Interviewer: An arginine on one helix of our target, an OsmC family protein from Actinomycetes, sits between the light-chain loops of an antibody Fv.

The target sequence is: MGYAACFGTTLALLGQRGKLRADDAEIDSSVTLIPTDGGRFELGVDLRISLPSVTGEQAVGLVETAHQICPYSNATRGNIDVTLVVNGTRL

The starting Fv is: VH: EVKLVESGGGLVKPGGSLKLSCAASGFTFSKYLMSWVRQTPEKRLEWVATIGPSGVHIYSLDSVKGRFTFFRDNARNTLYLQMSSLRSEDTAMYFCSRTGDYLSLDYWGQGTLVTVSS VL: DVLMTQTPLSLPVGLGDQASISCRSSQSLDFEPGLTLLEWYLQKPGQSPKLLIYKASDRFSGVPDRFSGSGSGTDFTLKISRVEAEDLGVYYCFQPDHYPYTFGGGTKLEIK

Modelled complex:
């Protein structure tokens, strides 16, 4: 199961904990190549999250918390630059 | 090395105010959730609040909502807790902690003592 | 609120003994199958708490392998295989699965 699917499952479970509907989340992932010195590249990941039933600060809170629980987020932290966008707001 | 240093504690009367600070170094502060945890004179630990990396969303105990304001200044690598309407039950050692993988409290400061007494 | 109950409240041991500390939660801490959000902390005298175990069984960086955590659902155990003097202090379990996040009442490990 890939990063987007893992993150979506985490959001849905966090929504259940907080009585927020997050099982309708839509997540688009993309890979970014980041140039480094010496002509090499590092990978970056962009996760674009739509939470149509959750707005404002609560949507930010769900996504930020999910990024601390999702195993893919924890495996990539410190290694791969992951950018989160929730309902159009870059975090 | 991850380092967290709390300050701003002291003795106040009930109804008073204090502002606590937590200076952070040794990590990218703006990428981490941060938490406040307090320890009562009876040595009970109580989670108080967690603030997201952007400072936009704060989770906190219901008992402190409306009295405690949590914020951070990512440019200064500093976490803040503004306390008001203090009560005797708020007497505690206040720790800041970095919130890491799986919502673990992976690094803690030494704490700053708040005493609310007549 | 999730109530976290630790037993025993005080655990006298001899150096080199095995110690076992129990934590029970009033609700399951299984966030999902295979992922349990339960942590153990040690607070030595005069110090702040330090993370020992997260995810019920994973040791934090630098924690000796004589510490092992186990359990899922509502029933958790921290074991110390051979107690050393630096292990003395108060052990707390903690759950970040359900708001508000809550600690257990603590178990004091001390020399008999």
């Amino acid at each position: 199961m890939g990063y987007a699917a893992c993150f979506g499952t985490t959001l849905a479970l966090l929504g259940q904990r907080g009585k927020l509907r997050a099982d309708d989340a839509e997540i688009d992932s993309s890979v970014t190549l980041i140039p480094t010195d010496g002509g090499r590249f590092e990978l970056g990941v962009d996760l674009r999250i739509s939470l149509p039933s959750v707005t404002g600060e609560q949507a930010v809170g769900l996504v930020e918390t999910a990024h601390q629980i999702c195993p893919y987020s924890n495996a990539t932290r410190g290694n791969i630059d992951v950018t989160l966008v929730v309902n159009g707001t870059r975090l | 090395e991850v380092k967290l240093v709390e300050s701003g504690g002291g003795l106040v009367k009930p109804g008073g105010s204090l502002k606590l600070s937590c200076a952070a170094s040794g990590f990218t502060f703006s990428k981490y959730l941060m938490s406040w945890v307090r320890q009562t004179p009876e040595k009970r630990l109580e989670w108080v609040a967690t603030i997201g990396p952007s400072g936009v969303h704060i989770y906190s105990l219901d008992s402190v909502k409306g009295r405690f304001t949590f914020f951070r200044d990512n440019a200064r690598n500093t976490l803040y807790l503004q306390m008001s309407s203090l009560r005797s039950e708020d007497t505690a050692m206040y720790f800041c902690s970095r919130t890491g993988d799986y919502l673990s409290l992976d690094y803690w400061g030494q704490g700053t003592l708040v005493t609310v007494s007549s | 609120d999730v109530l976290m109950t630790q037993t025993p409240l005080s655990l006298p041991v001899g150096l080199g003994d095995q110690a076992s500390i129990s934590c029970r939660s009033s609700q399951s801490l299984d966030f999902e199958p295979g992922l349990t959000l339960l942590e153990w902390y040690l607070q030595k005298p005069g110090q702040s708490p330090k993370l020992l175990i997260y995810k019920a069984s994973d040791r934090f960086s630098g924690v000796p392998d004589r510490f092992s955590g186990s359990g899922s659902g509502t029933d958790f155990t921290l074991k110390i295989s051979r107690v050393e003097a630096e292990d003395l202090g108060v052990y707390y379990c903690f759950q970040p699965d359900h708001y508000p996040y809550t600690f257990g009442g603590g178990t004091k490990l001390e020399i008999k």

How do they meet?

Designer: Numbering each chain sequentially, that arginine is target R17. The heavy-chain loops cover the helical stretch from target E57 to I69 and reach target R77. Every structure and binding effect here is computed rather than measured.

Interviewer: What's the verdict on heavy-chain L103→S?

Designer: Unfavourable, with much weaker predicted binding. This CDR-H3 leucine rests against target T65, Q68 and I69, and the mutant cannot be placed reliably. Serine is probably too small and polar to cover that patch.

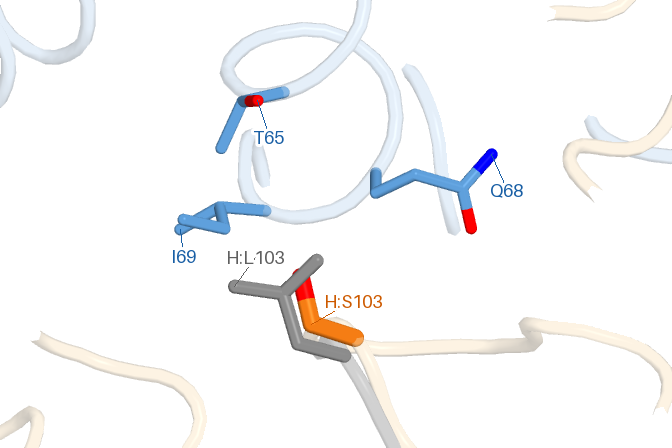
Heavy-chain L103→S near target T65, Q68 and I69, with the old side chain gray, the new one orange and target residues blue. Here and below, any dashes link polar atoms that lie close in one sampled model; the text goes by what most predictions agree on, which may be fewer bonds.

Interviewer: Would heavy-chain D101→L with light-chain D30→Y be a gain or a loss?

Designer: A predicted loss. Heavy-chain L101 still touches target N74 but gives up the salt bridge to target R77. Light-chain Y30 keeps the backbone hydrogen bond to target R17, so the missing bridge is the likelier cause.

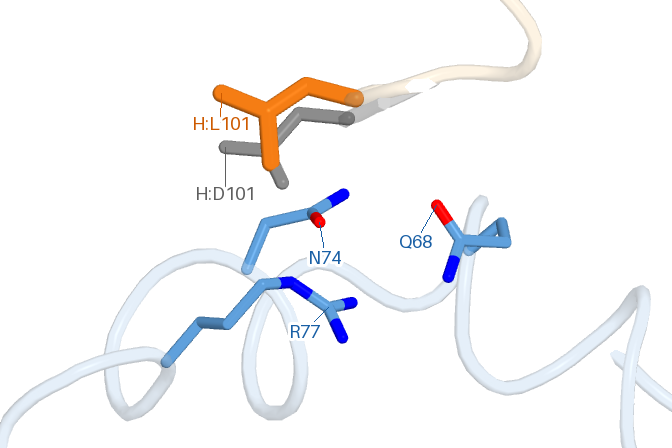
Heavy-chain D101→L beside target Q68, N74 and R77.

Interviewer: Describe the change in predicted affinity from heavy-chain L33→N with light-chain F31→H.

Designer: It falls sharply, and the binding pose becomes uncertain. In the current lead, heavy-chain L33 touches target Q68, while light-chain F31, in CDR-L1, nestles among target T10, L13, L14, R17 and I69. Histidine may be too polar for that largely hydrophobic patch, though neither mutation appears alone.

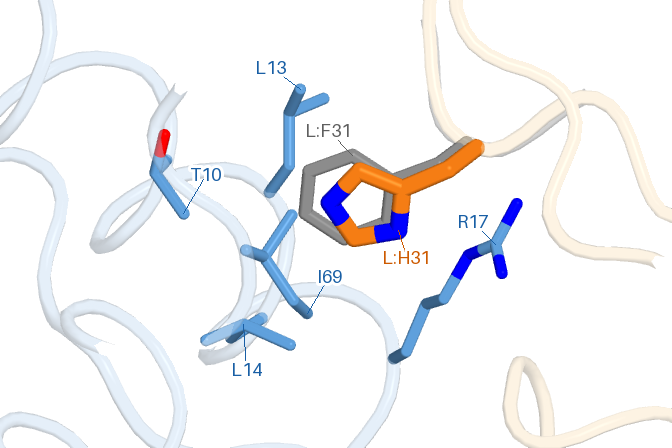
Light-chain F31→H among target T10, L13, L14, R17 and I69.

Interviewer: If we make heavy-chain P53→Y and light-chain F31→Y, do we lose affinity?

Designer: No, predicted affinity is roughly kept, and the current lead stays. Heavy-chain Y53 hydrogen-bonds to target E64 and Q68, light-chain Y31 bonds to the backbone of target T10, and heavy-chain K31 reaches target D81 and V82. However, heavy-chain S54 loses its bonds to target E64, and heavy-chain L103 leaves target T65. The gains and losses may cancel.

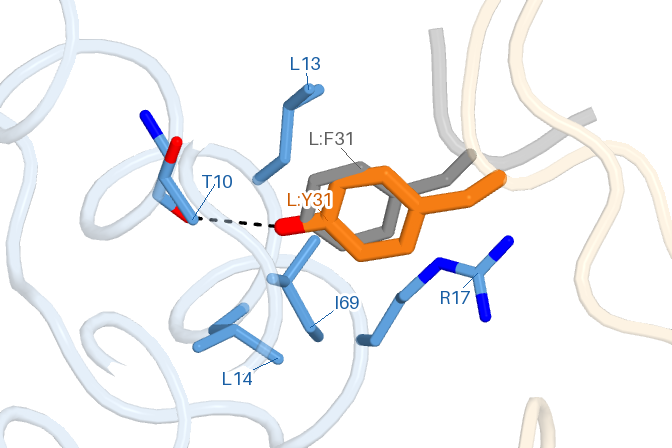
Light-chain F31→Y among target T10, L13, L14, R17 and I69.

Interviewer: True or false: the mutant with heavy-chain Y59→L and light-chain F31→W binds less tightly than the current lead.

Designer: True, it is predicted to bind far less tightly. Heavy-chain Y59, in CDR-H2, hydrogen-bonds to target T65 and the backbone of target G61, whereas leucine lacks a hydroxyl and finds no lasting contact. Light-chain W31 loses target T10, perhaps because its larger ring sits differently.

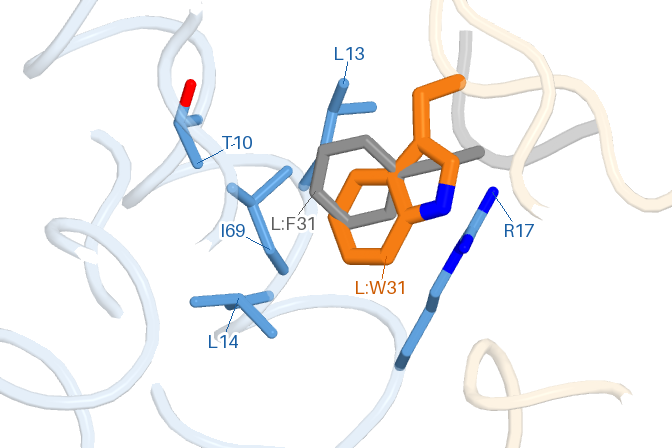
Light-chain F31→W among target T10, L13, L14, R17 and I69.

Interviewer: Which direction does affinity move with heavy-chain S54→W and light-chain E32→I?

Designer: Steeply downward, by prediction. Heavy-chain S54 bonds to target E64 through both backbone and side chain, and tryptophan trades that for contact with target L91. Light-chain I32 only grazes target L13, where the glutamate sits snugly. The added hydrophobic surface seems a poor substitute.

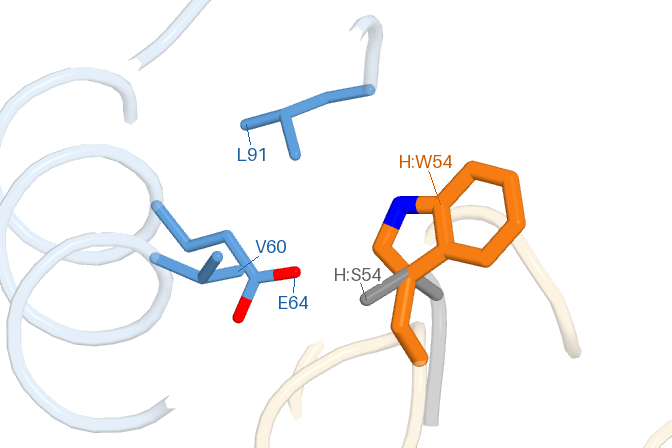
Heavy-chain S54→W beside target V60, E64 and L91.

Interviewer: What's the verdict on light-chain D30→N with light-chain L35→P?

Designer: Unfavourable, with far weaker modelled binding and no dependable pose. Light-chain D30 holds target R17 through its backbone, which asparagine could also do, and light-chain L35 merely brushes target I69. Proline may distort CDR-L1, or the lost negative charge may matter.

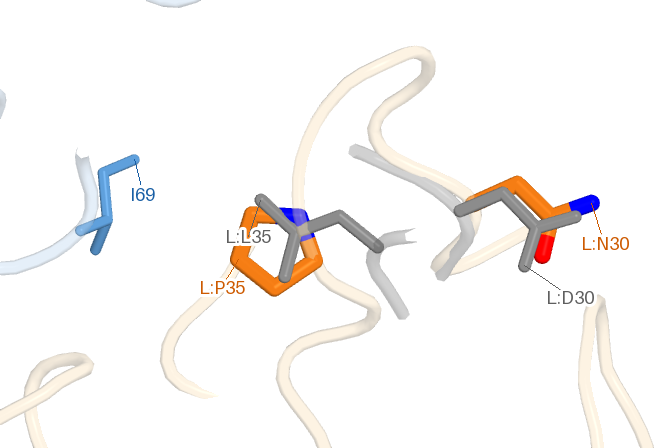
Light-chain D30→N and L35→P, shown with target I69.

Interviewer: Would heavy-chain Y102→N be a gain or a loss?

Designer: A predicted gain, and this mutant becomes the current lead. The backbone-to-backbone hydrogen bond with target Q68 survives, the ring's packing against target I69 and N74 goes, and heavy-chain Y32 now meets target R77. A smaller polar residue may let the neighbouring loops settle better.

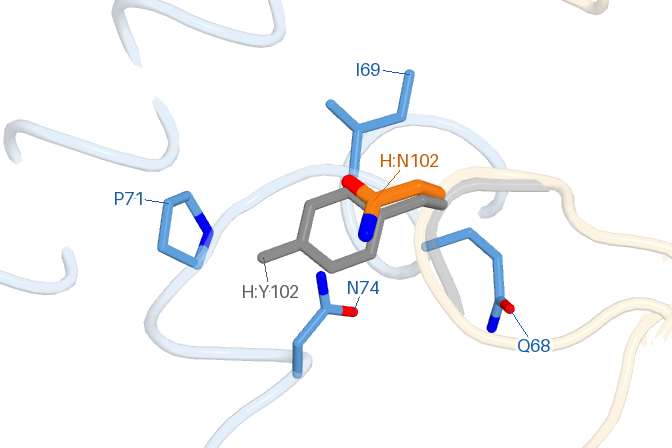
Heavy-chain Y102→N beside target Q68, I69, P71 and N74.

Interviewer: Describe what heavy-chain Y32→R with heavy-chain L103→M does to predicted affinity.

Designer: It holds steady, so neither is carried forward. Methionine covers target T65, Q68 and I69 as leucine does, which fits a need for a sizeable hydrophobic side chain. Heavy-chain R32 only skims target R77, where tyrosine makes fuller contact.

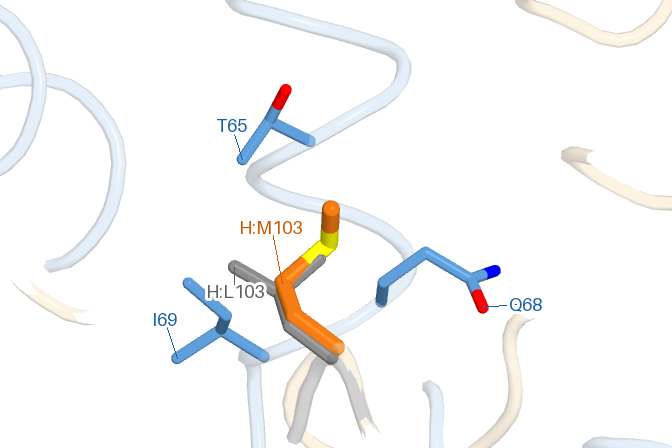
Heavy-chain L103→M beside target T65, Q68 and I69.

Interviewer: If we make heavy-chain L33→N and V56→I, do we lose affinity?

Designer: No, we are predicted to gain it, and both join the current lead. Heavy-chain N33 stays against target Q68 and adds a hydrogen bond to the backbone of target E64, which leucine's side chain cannot make. Heavy-chain I56 touches target E57 and V60 as valine does. Either could help, and the result casts more suspicion on light-chain F31→H in the earlier pairing.

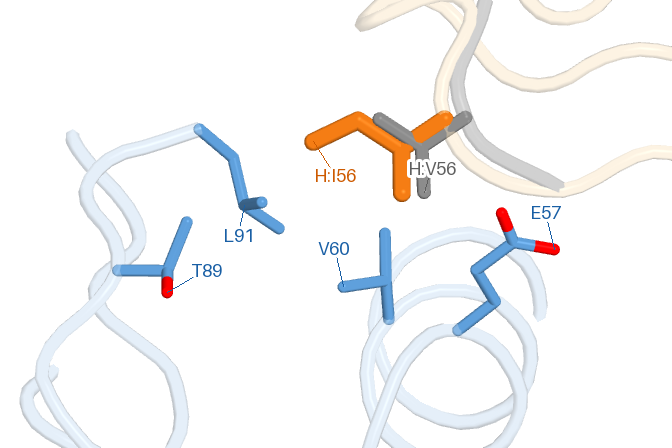
Heavy-chain V56→I beside target E57, V60, T89 and L91.

Interviewer: True or false: heavy-chain N102→V with light-chain L35→Y weakens binding.

Designer: True, predicted binding is far weaker, with no trustworthy pose. Branched valine might disturb the backbone bond to target Q68, or tyrosine might crowd target I69, which light-chain L35 scarcely reaches. No new contacts are available to settle it.

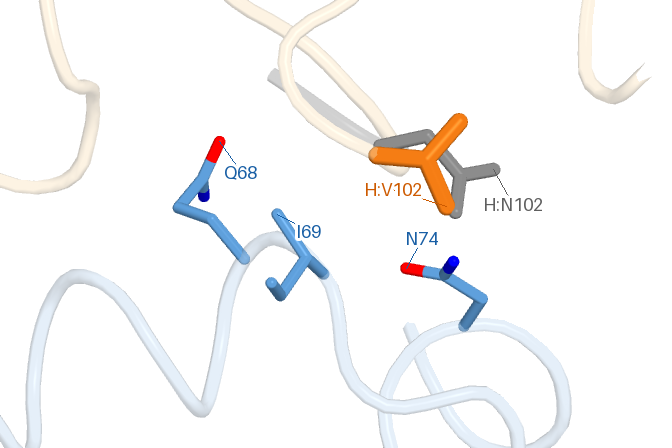
Heavy-chain N102→V beside target Q68, I69 and N74.

Interviewer: Which way does affinity move with light-chain F31→T and H98→Q?

Designer: Far downward, as modelled. Light-chain T31 touches target L13 and R17 but loses target T10, L14 and I69, probably being too short to span them. Light-chain Q98 hardly meets target R17, where histidine lies against it, and light-chain D30 loses its bond to that arginine.

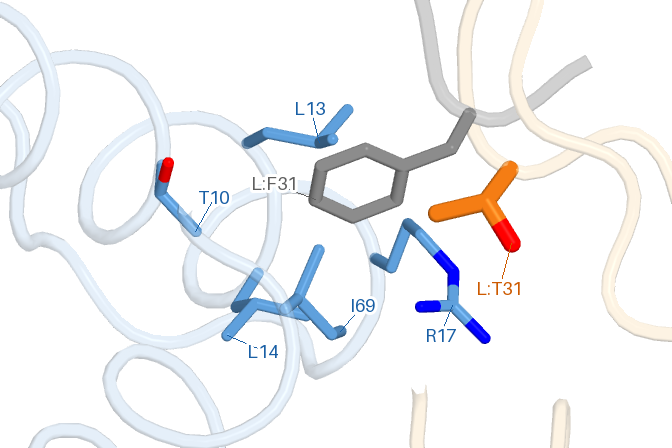
Light-chain F31→T among target T10, L13, L14, R17 and I69.

Interviewer: What's the verdict on light-chain D97→L?

Designer: Unfavourable, with much weaker expected binding and an uncertain pose. This CDR-L3 aspartate holds target R17 by a salt bridge and a backbone hydrogen bond. Leucine offers no counter-charge, and since nothing else is mutated, the charge pairing looks important.

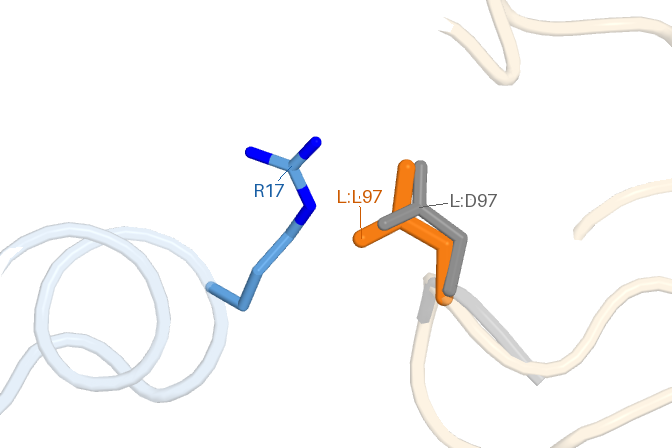
Light-chain D97→L near target R17, with the mutant laid onto the current lead's pose.

Interviewer: Would heavy-chain G52→H with light-chain H98→Y be a gain or a loss?

Designer: A large predicted loss. Glycine just brushes target E64, while histidine presses against target G61, E64 and T65, and heavy-chain P53 loses its contact there. Light-chain Y98 still touches target R17, but light-chain D97 loses its backbone bond to it. Extra bulk at either position may displace useful neighbours.

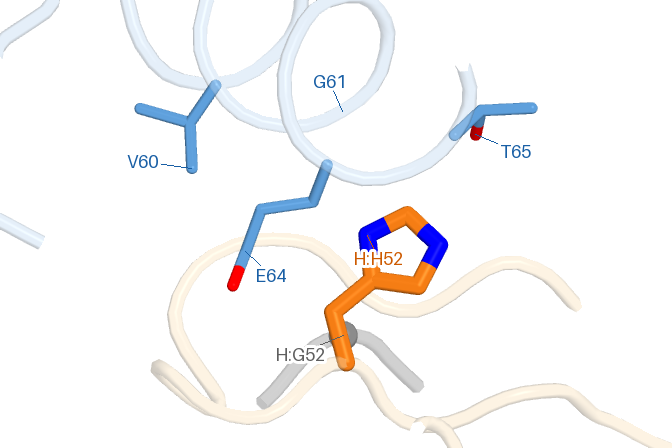
Heavy-chain G52→H beside target V60, G61, E64 and T65.

Interviewer: Describe the change in predicted affinity from heavy-chain Y32→R and P53→A.

Designer: It rises, making this the current lead. Alanine has the backbone NH that proline lacks, which plausibly explains why packing on target E64 gives way to a backbone hydrogen bond. Heavy-chain K31 also bonds to the backbone of target V82, while heavy-chain S54 and T99 reach target L91 and Q68 respectively. Heavy-chain R32 lies against target R77 despite their like charges, so its own contribution is unclear.

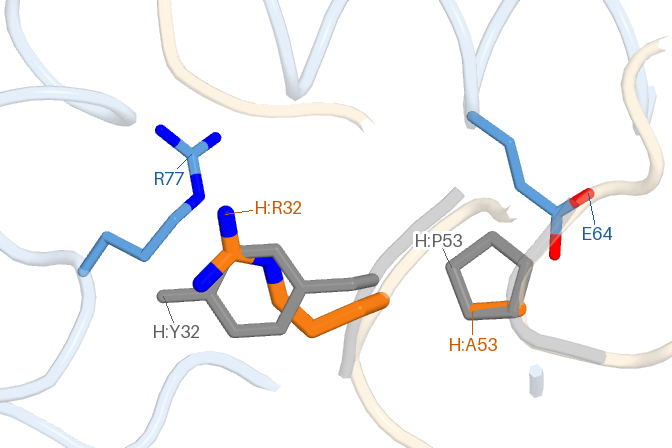
Heavy-chain Y32→R and P53→A with target E64 and R77.

Interviewer: If we make heavy-chain A53→M and D101→W, do we lose affinity?

Designer: Yes, predicted affinity falls. Methionine keeps the backbone bond and adds packing on target E64 and L91. Tryptophan still touches target N74, but the salt bridge to target R77 disappears, as does a hydrogen bond the current lead has between heavy-chain N102 and target N74. Again, the lost aspartate seems the likelier cause.

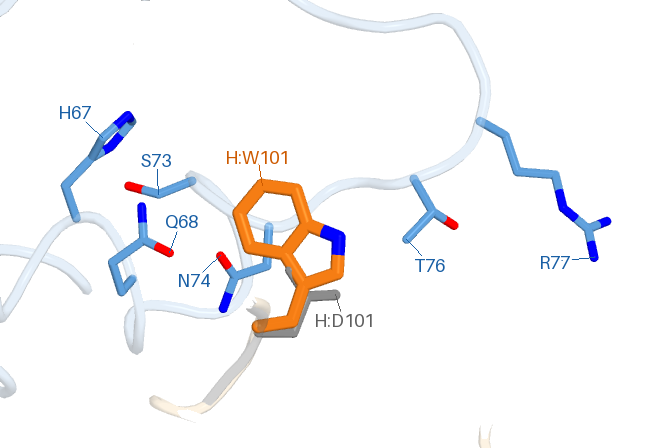
Heavy-chain D101→W near target Q68, N74 and R77.

Interviewer: True or false: the mutant with heavy-chain R32→M and light-chain F31→Y binds less tightly than the current lead.

Designer: True, far less tightly by prediction. Methionine stays against target R77, and tyrosine adds hydrogen bonds to the backbone of target T10 and L14. Yet light-chain D97 loses its backbone bond to target R17, and heavy-chain T99 leaves target Q68. The same tyrosine appears in a neutral mutant, and the contacts don't clearly explain so large a drop.

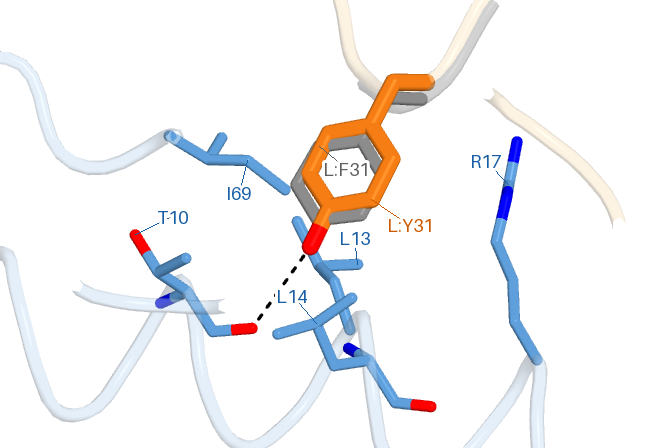
Light-chain F31→Y among target T10, L13, L14, R17 and I69.

Interviewer: Which direction does affinity move with heavy-chain R32→K and N102→L?

Designer: Sharply downward, as computed. Lysine keeps a like charge near target R77 without arginine's packing. Leucine retains the backbone bond to target Q68 and touches target I69, but loses the hydrogen bond to target N74. Heavy-chain K31 and T99 also let go of target V82 and Q68, so either mutation may unsettle the surrounding loops.

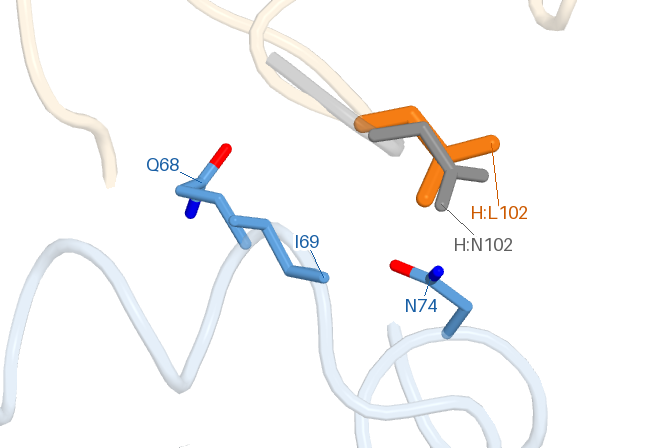
Heavy-chain N102→L beside target Q68, I69 and N74.

Interviewer: Which design comes out best overall?

Designer: The one carrying heavy-chain Y32→R, L33→N, P53→A, V56→I and Y102→N, with the light chain unchanged. Its predicted binding is far better than the start's, and its interface is modelled with confidence.

Its sequence is: VH: EVKLVESGGGLVKPGGSLKLSCAASGFTFSKRNMSWVRQTPEKRLEWVATIGASGIHIYSLDSVKGRFTFFRDNARNTLYLQMSSLRSEDTAMYFCSRTGDNLSLDYWGQGTLVTVSS VL: DVLMTQTPLSLPVGLGDQASISCRSSQSLDFEPGLTLLEWYLQKPGQSPKLLIYKASDRFSGVPDRFSGSGSGTDFTLKISRVEAEDLGVYYCFQPDHYPYTFGGGTKLEIK

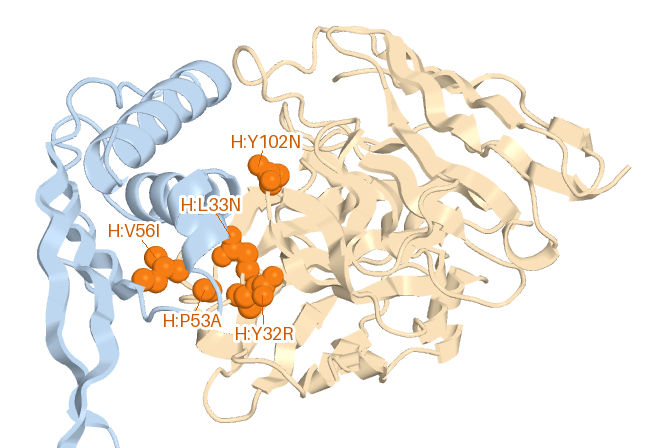
The whole final complex, with the target pale blue, the binder pale orange and side chains that differ from the start as orange spheres.

Interviewer: So what does this target want from a binder?

Designer: The predictions favour an aspartate facing each arginine: light-chain D97 at target R17 and, on less direct evidence, heavy-chain D101 at target R77. Light-chain D30 and H98 complete the hold on target R17. For packing, they favour light-chain F31 against target L13, L14 and I69, and leucine or methionine at heavy-chain 103.

Along the target helix bearing E64 and Q68, they favour compact hydrogen-bonding residues: heavy-chain N33, S54 and N102, plus the backbone of heavy-chain A53. Heavy-chain I56 covers target V60, and heavy-chain Y59 bonds to target G61.

They disfavour removing those salt bridges, serine at heavy-chain 103, bulk at heavy-chain 52 or 54, hydrophobic side chains at heavy-chain 102, and the replacements tried at light-chain 31, 35 and 98. Much of this rests on paired mutations, so the firmest predicted preferences are light-chain D97, heavy-chain N102 and a sizeable hydrophobic side chain at heavy-chain 103.